Engineer: The binder covers two strands, the neighboring loops and part of a helix on a Bacillota protein containing a PadR transcription regulator N-terminal domain.

The target is: MAREKYQTLTEQMFYILICLKNEACGVDIMKMAAELTDGRVLIGPGTLYSLLDNFVKEKMIIETKTENRKKSYIITNLGEEMLEKEYRRLTKQKSDYEALVKGGGQDER

The starting design, an 86-residue minibinder, is: SEEEKRENKRILMPVAAEAARRMGFSEKKAAQARQAVANSPETSFPGVLEVARKFFEKNGLDEKELQKMKKIMADLYLAGREAAAQ

Backbone model:
Amino acid sequence: MAREKYQTLTEQMFYILICLKNEACGVDIMKMAAELTDGRVLIGPGTLYSLLDNFVKEKMIIETKTENRKKSYIITNLGEEMLEKEYRRLTKQKSDYEALVKGGGQDER
Amino acid sequence: SEEEKRENKRILMPVAAEAARRMGFSEKKAAQARQAVANSPETSFPGVLEVARKFFEKNGLDEKELQKMKKIMADLYLAGREAAAQ
């Protein structure tokens, strides 16, 4: 199940799901992820389509059309839940670093 | 199989009607959405979604509203498939 399989999301997975909050095809996803991150997140086609196939199997996204051999996808409620779960995980990591590395005194104001 | 295609179509017809209701259309338009799916030869989710997209675009939804409609239909379809597997 998706929740058991994806306890966390890699950065590529995170941005793929963000891109699919609106219907998009694989070429658009690669372009958008690179643009959103100023080139920091680059997703090769092989990796992309393997991840998309797995996300469909886990019902985190669904295929919406195939046109000229180009498949499009959109995020589901489960995919959005997984995205939100990862957001919360990252927020907690940031908070832990601030509390445990920065000494905890930063919030006294 | 032909049985799987019929079951898929049976799930998707009411999904189109419910999507129309959630997008703010009247029951008359919801019934028309259902009928547009019923009249189409499409049985797969991608195929039926394209039928629905054309129907809703013709009835005034813009691109942002069409994206919302697609997500609604996707979630309703997956819920309907899960219920049918019970």
């Amino acid at each position: 199940m998706a929740r058991e399989k994806y306890q966390t999301l890699t950065e590529q997975m995170f941005y793929i799901l963000i891109c699919l909050k609106n219907e998009a095809c694989g070429v658009d996803i690669m372009k958008m992820a690179a643009e959103l991150t100023d080139g920091r997140v680059l997703i090769g086609p092989g990796t992309l389509y393997s991840l998309l196939d797995n996300f469909v199997k886990e019902k985190m996204i669904i295929e919406t059309k195939t046109e000229n051999r180009k498949k499009s996808y959109i995020i589901t409620n489960l995919g959005e839940e997984m995205l939100e779960k990862e957001y919360r995980r990252l927020t907690k990591q940031k908070s832990d670093y601030e509390a445990l590395v920065k000494g905890g005194g930063q919030d006294e104001r | 199989s032909e049985e799987e295609k019929r079951e898929n179509k049976r799930i998707l017809m009411p999904v189109a009607a419910e999507a129309a209701r959630r997008m703010g259309f009247s029951e008359k338009k919801a019934a028309q959405a259902r009928q547009a799916v019923a009249n189409s030869p499409e049985t797969s989710f991608p195929g039926v979604l394209e039928v629905a997209r054309k129907f809703f675009e013709k009835n005034g939804l813009d691109e942002k509203e069409l994206q919302k409609m697609k997500k609604i239909m996707a979630d309703l379809y997956l819920a309907g498939r899960e219920a049918a597997a019970q």

How do they meet?

Analyst: From binder helix 3, F45, P46 and L49 gather around target T64. From helix 4, Y77 and L78 lie against target I62, K70 and K71 form salt bridges with target E23 and E80 respectively, and Q67 and D75 add hydrogen bonds. All structures and binding effects here are computed estimates that await confirmation by experiment.

Engineer: Each candidate carries one binder mutation and is compared with its parent, the best design so far. Say whether K70I raises predicted binding.

Analyst: It does, and this candidate becomes the parent. Position 70 trades its salt bridge with target E23 for nonpolar contact with target I74. Binder R53 takes over the pairing with E23, so the design plausibly gains hydrophobic packing while that charge keeps a partner.

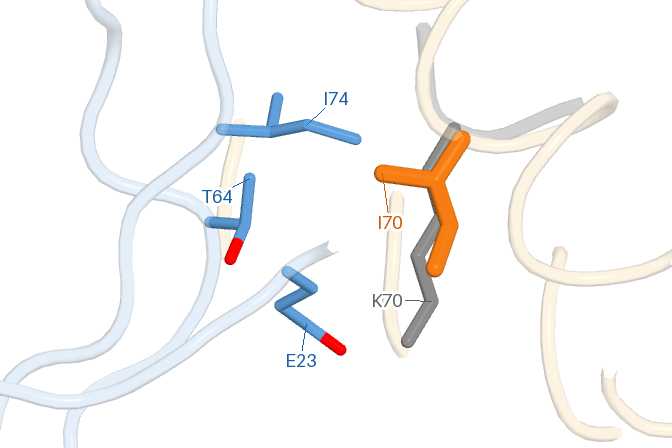
K70I is shown with the old side chain in gray, the new one in orange, and target E23, T64 and I74 in blue. The close-ups each come from a single predicted structure, whose polar contacts are dashed; the discussion ignores those that don't recur across predictions.

Engineer: Is I70R a gain or a loss for modelled binding?

Analyst: Seemingly a large loss. Arginine leaves target I74 and pairs with target E23, while binder R53 loses its own bridge there. One salt bridge merely replaces another, apparently at the cost of the nonpolar contact.

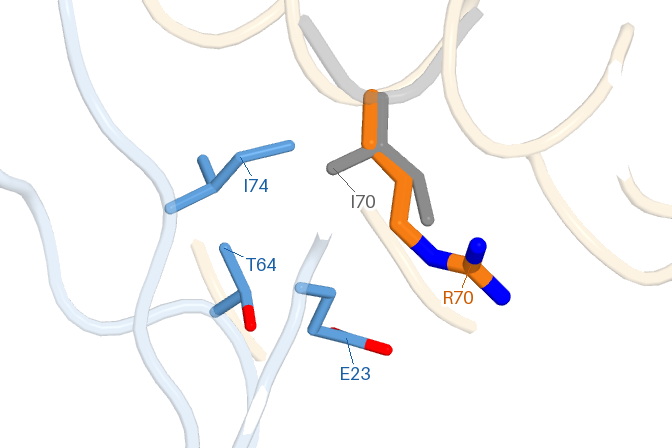
I70R is shown with target E23, T64 and I74.

Engineer: Would R53K be expected to compromise the binder's hold?

Analyst: Yes, it likely would. On helix 3, lysine keeps the bridge to target E23 and, like arginine, sits near the positive charge of target K65. These unchanged contacts don't explain the loss.

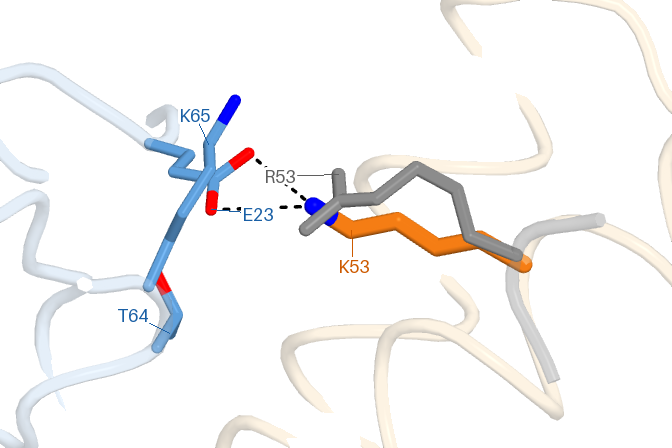
R53K is shown with target E23, T64 and K65.

Engineer: True or false: A33L weakens predicted binding.

Analyst: False, it is predicted to strengthen it, and the mutation is kept. Neither residue at this helix 2 position makes steady contact with the target. Binder I70 gains contact with target E23, so the effect may be indirect, through the way the helices settle.

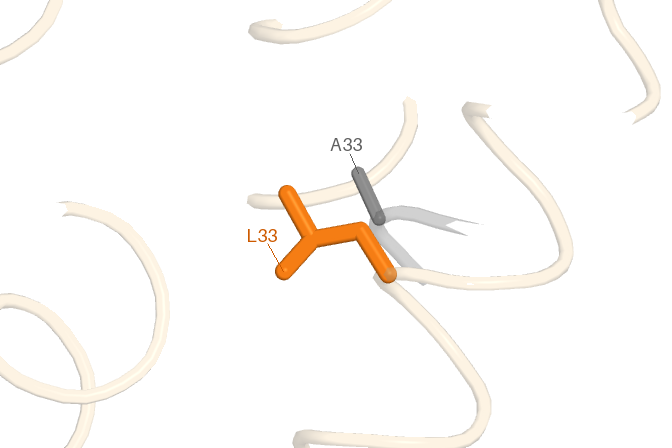
A33L is shown, with no target residue close enough to draw.

Engineer: Which better describes P14G in the predictions: stronger than the parent, or weaker?

Analyst: Neither; it comes out about equal, so proline stays. This helix 1 position has no lasting target contact before or after, which may be why a much more flexible residue matters so little.

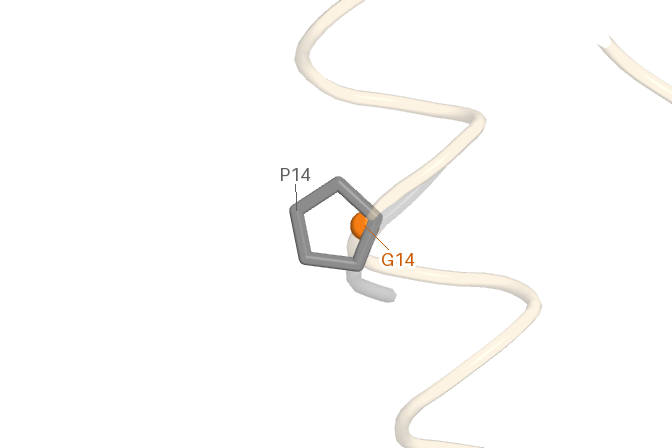
P14G is shown, with no target residue close enough to draw.

Engineer: Say whether L49K raises computed binding.

Analyst: It doesn't; it lowers it sharply. Leucine rests against target T64. Lysine still touches T64, adding a hydrogen bond to its backbone and a salt bridge to target E23, but binder P46 and I70 lose contact with target E63 and E23 respectively. The new bonds may not repay the cost of taking a charged group out of water.

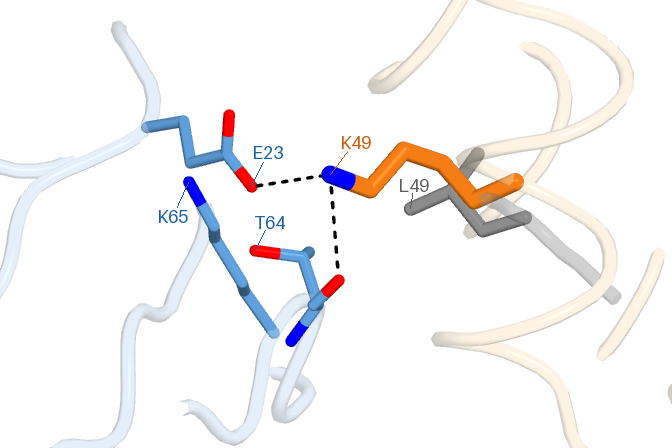
L49K is shown with target E23, T64 and K65.

Engineer: In your view, is K71L a gain or a loss?

Analyst: A large predicted loss. Lysine lies along target I75 and T76 while its tip hydrogen-bonds to N77 and pairs with E80. Leucine reaches target I74 and I75 but can make neither polar interaction, which probably explains the drop.

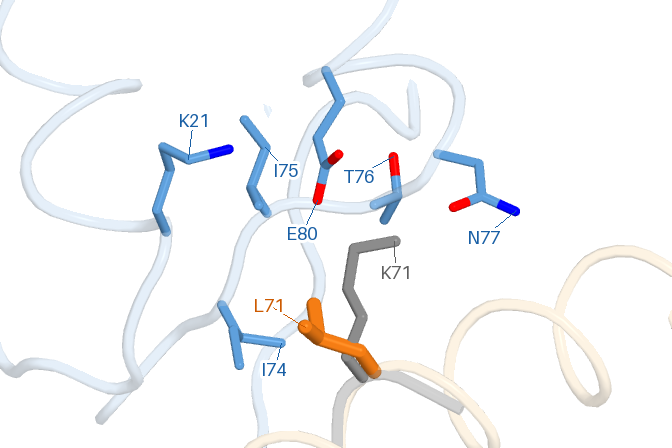
K71L is shown with target K21, I74, I75, T76, N77 and E80.

Engineer: Would I70K likely compromise the hold, with L33 now present?

Analyst: Yes, the predicted hold loosens. Restoring lysine recovers its bridge to target E23, but the contact with target I74 and the bridge from binder R53 both disappear. As with arginine, a positive charge here seems to compete with R53 for the same partner.

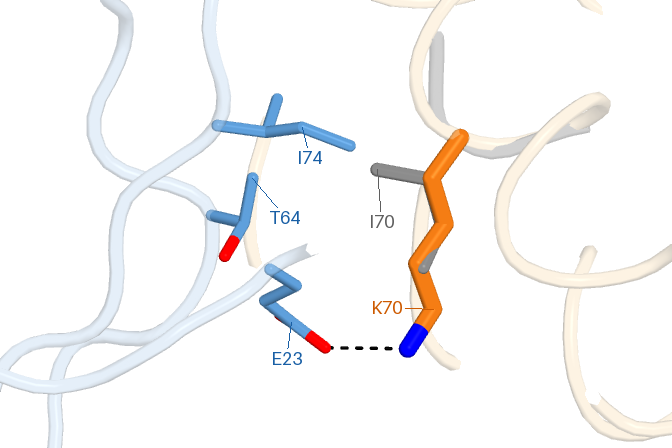
I70K is shown with target E23, T64 and I74.

Engineer: True or false: L49H makes the modelled binder weaker.

Analyst: True, and by a wide margin. Histidine keeps leucine's contact with target T64 and hydrogen-bonds to its backbone. Contacts shift elsewhere too: binder E50 meets target K65, for instance, while binder K71 leaves target T76. Together with the lysine result, this suggests that position 49 needs a nonpolar fit more than a hydrogen bond.

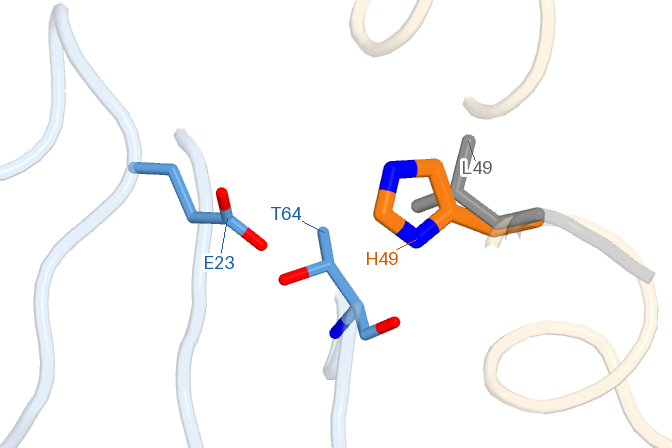
L49H is shown with target E23 and T64.

Engineer: Is F45L predicted to bind more strongly than the parent, or more weakly?

Analyst: Neither; it is about equivalent, and phenylalanine stays. The ring spans target I62 and T64, whereas leucine touches only I62. Hydrophobic contact with I62 may be enough here.

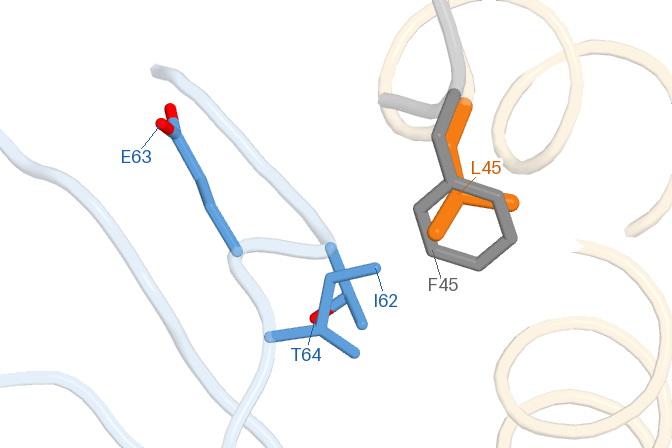
F45L is shown with target I62, E63 and T64.

Engineer: Say whether P46W raises predicted binding.

Analyst: It doesn't; it lowers it greatly. In the parent, proline nestles against target E63, T64 and K65. Tryptophan, though much larger, touches only T64, suggesting that a compact residue fits this strand better.

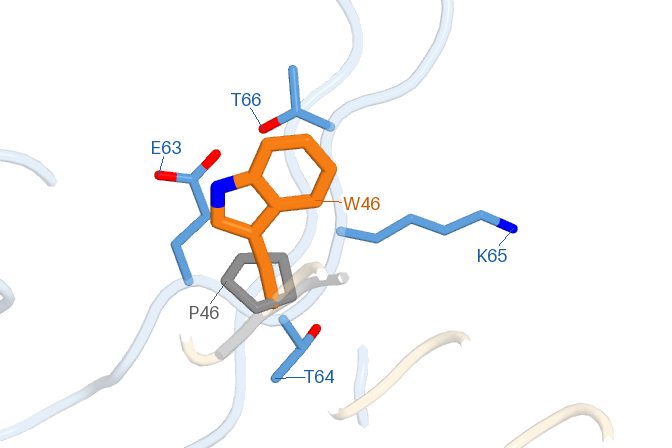
P46W is shown with target E63, T64, K65 and T66.

Engineer: Does K71I come out as a gain or a loss?

Analyst: A heavy loss in computed binding. Isoleucine touches only target I74, giving up lysine's bonds to target N77 and E80. The same substitution helps at position 70, but there another binder residue takes over the salt bridge, and here none does.

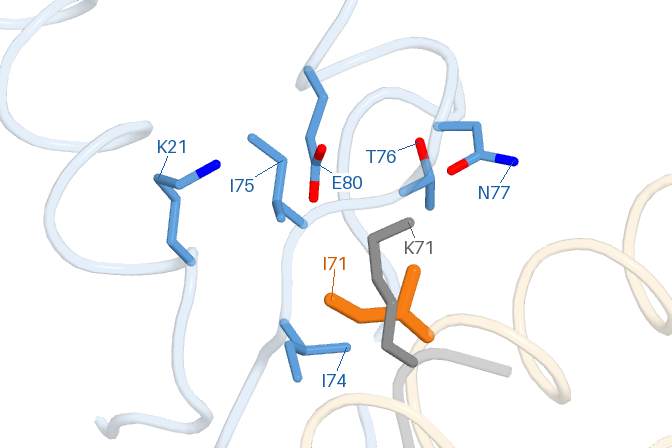
K71I is shown with target K21, I74, I75, T76, N77 and E80.

Engineer: Would I70V be expected to loosen the binder's grip?

Analyst: Yes, it probably would. Valine keeps target I74 and touches T64 in place of E23, while binder Q67 loses contact with target N22 and gains a hydrogen bond to E23. Isoleucine's extra carbon may fill this space better.

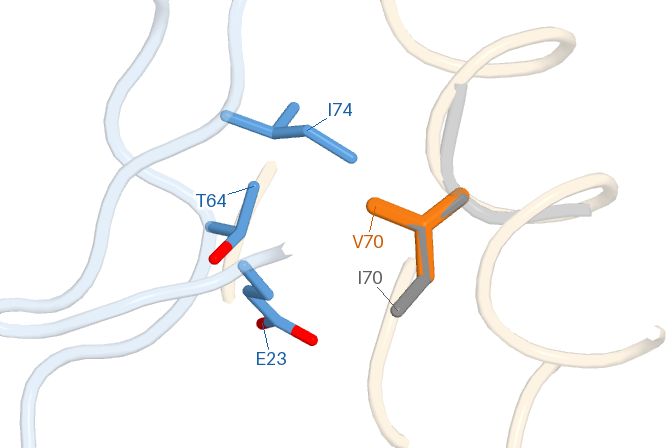
I70V is shown with target E23, T64 and I74.

Engineer: True or false: A74G weakens computed binding.

Analyst: False, the prediction is stronger binding, and this candidate becomes the parent. On helix 4, alanine only grazes target I62 and I74, and glycine just brushes I62. Glycine usually costs helix stability, but removing the methyl might let this helix sit closer. The contacts alone don't establish that.

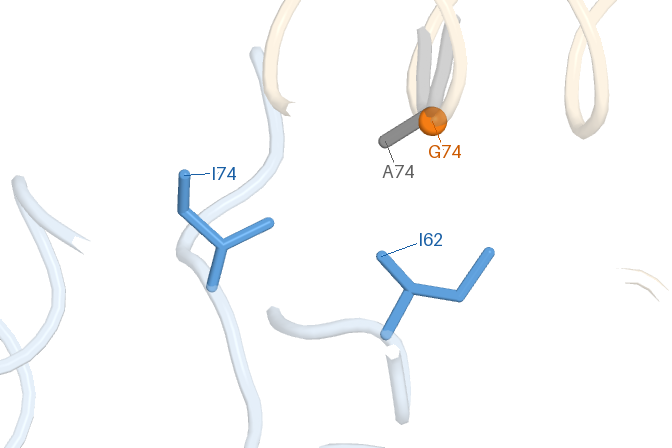
A74G is shown with target I62 and I74.

Engineer: Which better describes G74Y in the predictions, a stronger binder than the parent or a weaker one?

Analyst: A much weaker one. Glycine skims target I62, but with tyrosine the binder cannot be placed reliably, so its contacts are unknown. The ordering of glycine, alanine and tyrosine suggests there is little room here.

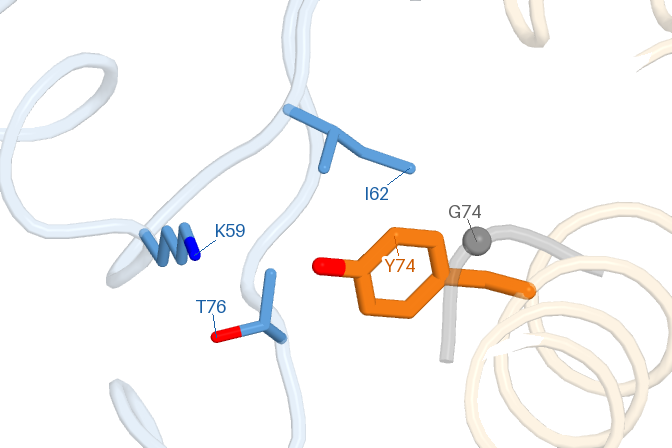
G74Y is shown with target K59, I62 and T76.

Engineer: Say whether F45N raises modelled binding.

Analyst: It doesn't; it lowers it steeply. Asparagine hydrogen-bonds to the backbone of target E63 but gives up the ring's packing against I62 and T64. Since leucine is tolerated, losing the nonpolar cover over I62 is the likely cause.

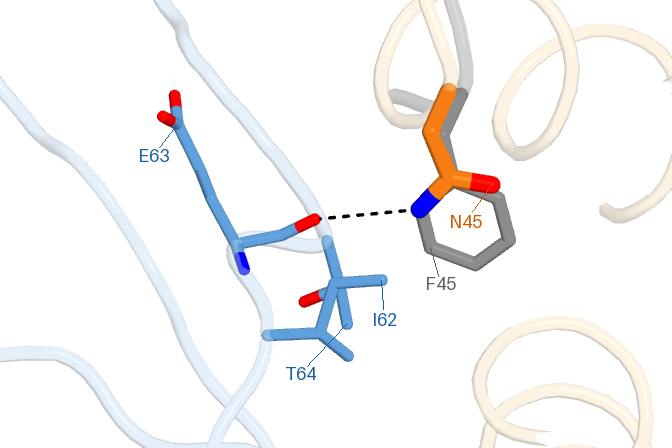
F45N is shown with target I62, E63 and T64.

Engineer: Which design is best overall?

Analyst: The one carrying K70I, A33L and A74G. It is predicted to bind far better than the starting design, with a confidently modelled interface.

Its sequence is: SEEEKRENKRILMPVAAEAARRMGFSEKKAAQLRQAVANSPETSFPGVLEVARKFFEKNGLDEKELQKMIKIMGDLYLAGREAAAQ

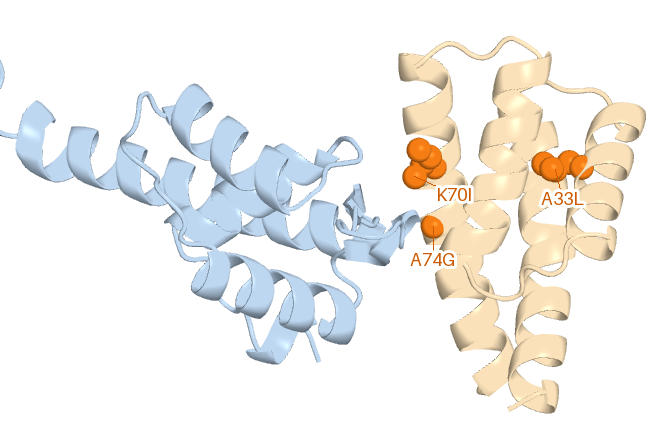
The final complex is shown with the target in pale blue, the binder in pale orange and the side chains changed from the start as orange spheres.

Engineer: What does this target want from a binder?

Analyst: The predictions favor nonpolar packing from helices 3 and 4 over target I62, T64 and I74. On the binder, that means phenylalanine or leucine at 45, compact proline at 46, leucine at 49 and isoleucine at 70, with glycine at 74. Leucine at 33 helps without steady target contact.

Around that patch, they favor binder R53 paired with target E23, and binder K71 reaching target N77 and E80. Binder Q67 and D75 supply further hydrogen bonds, and Y77 and L78 cover target I62, though no mutation tests those positions.

They disfavor polar replacements at 45 and 49, positive charge at 70, bulky aromatics at 46 and 74, and nonpolar replacements at 71. On this surface, a new hydrogen bond or salt bridge appears a poor trade for a well-fitted hydrophobic side chain.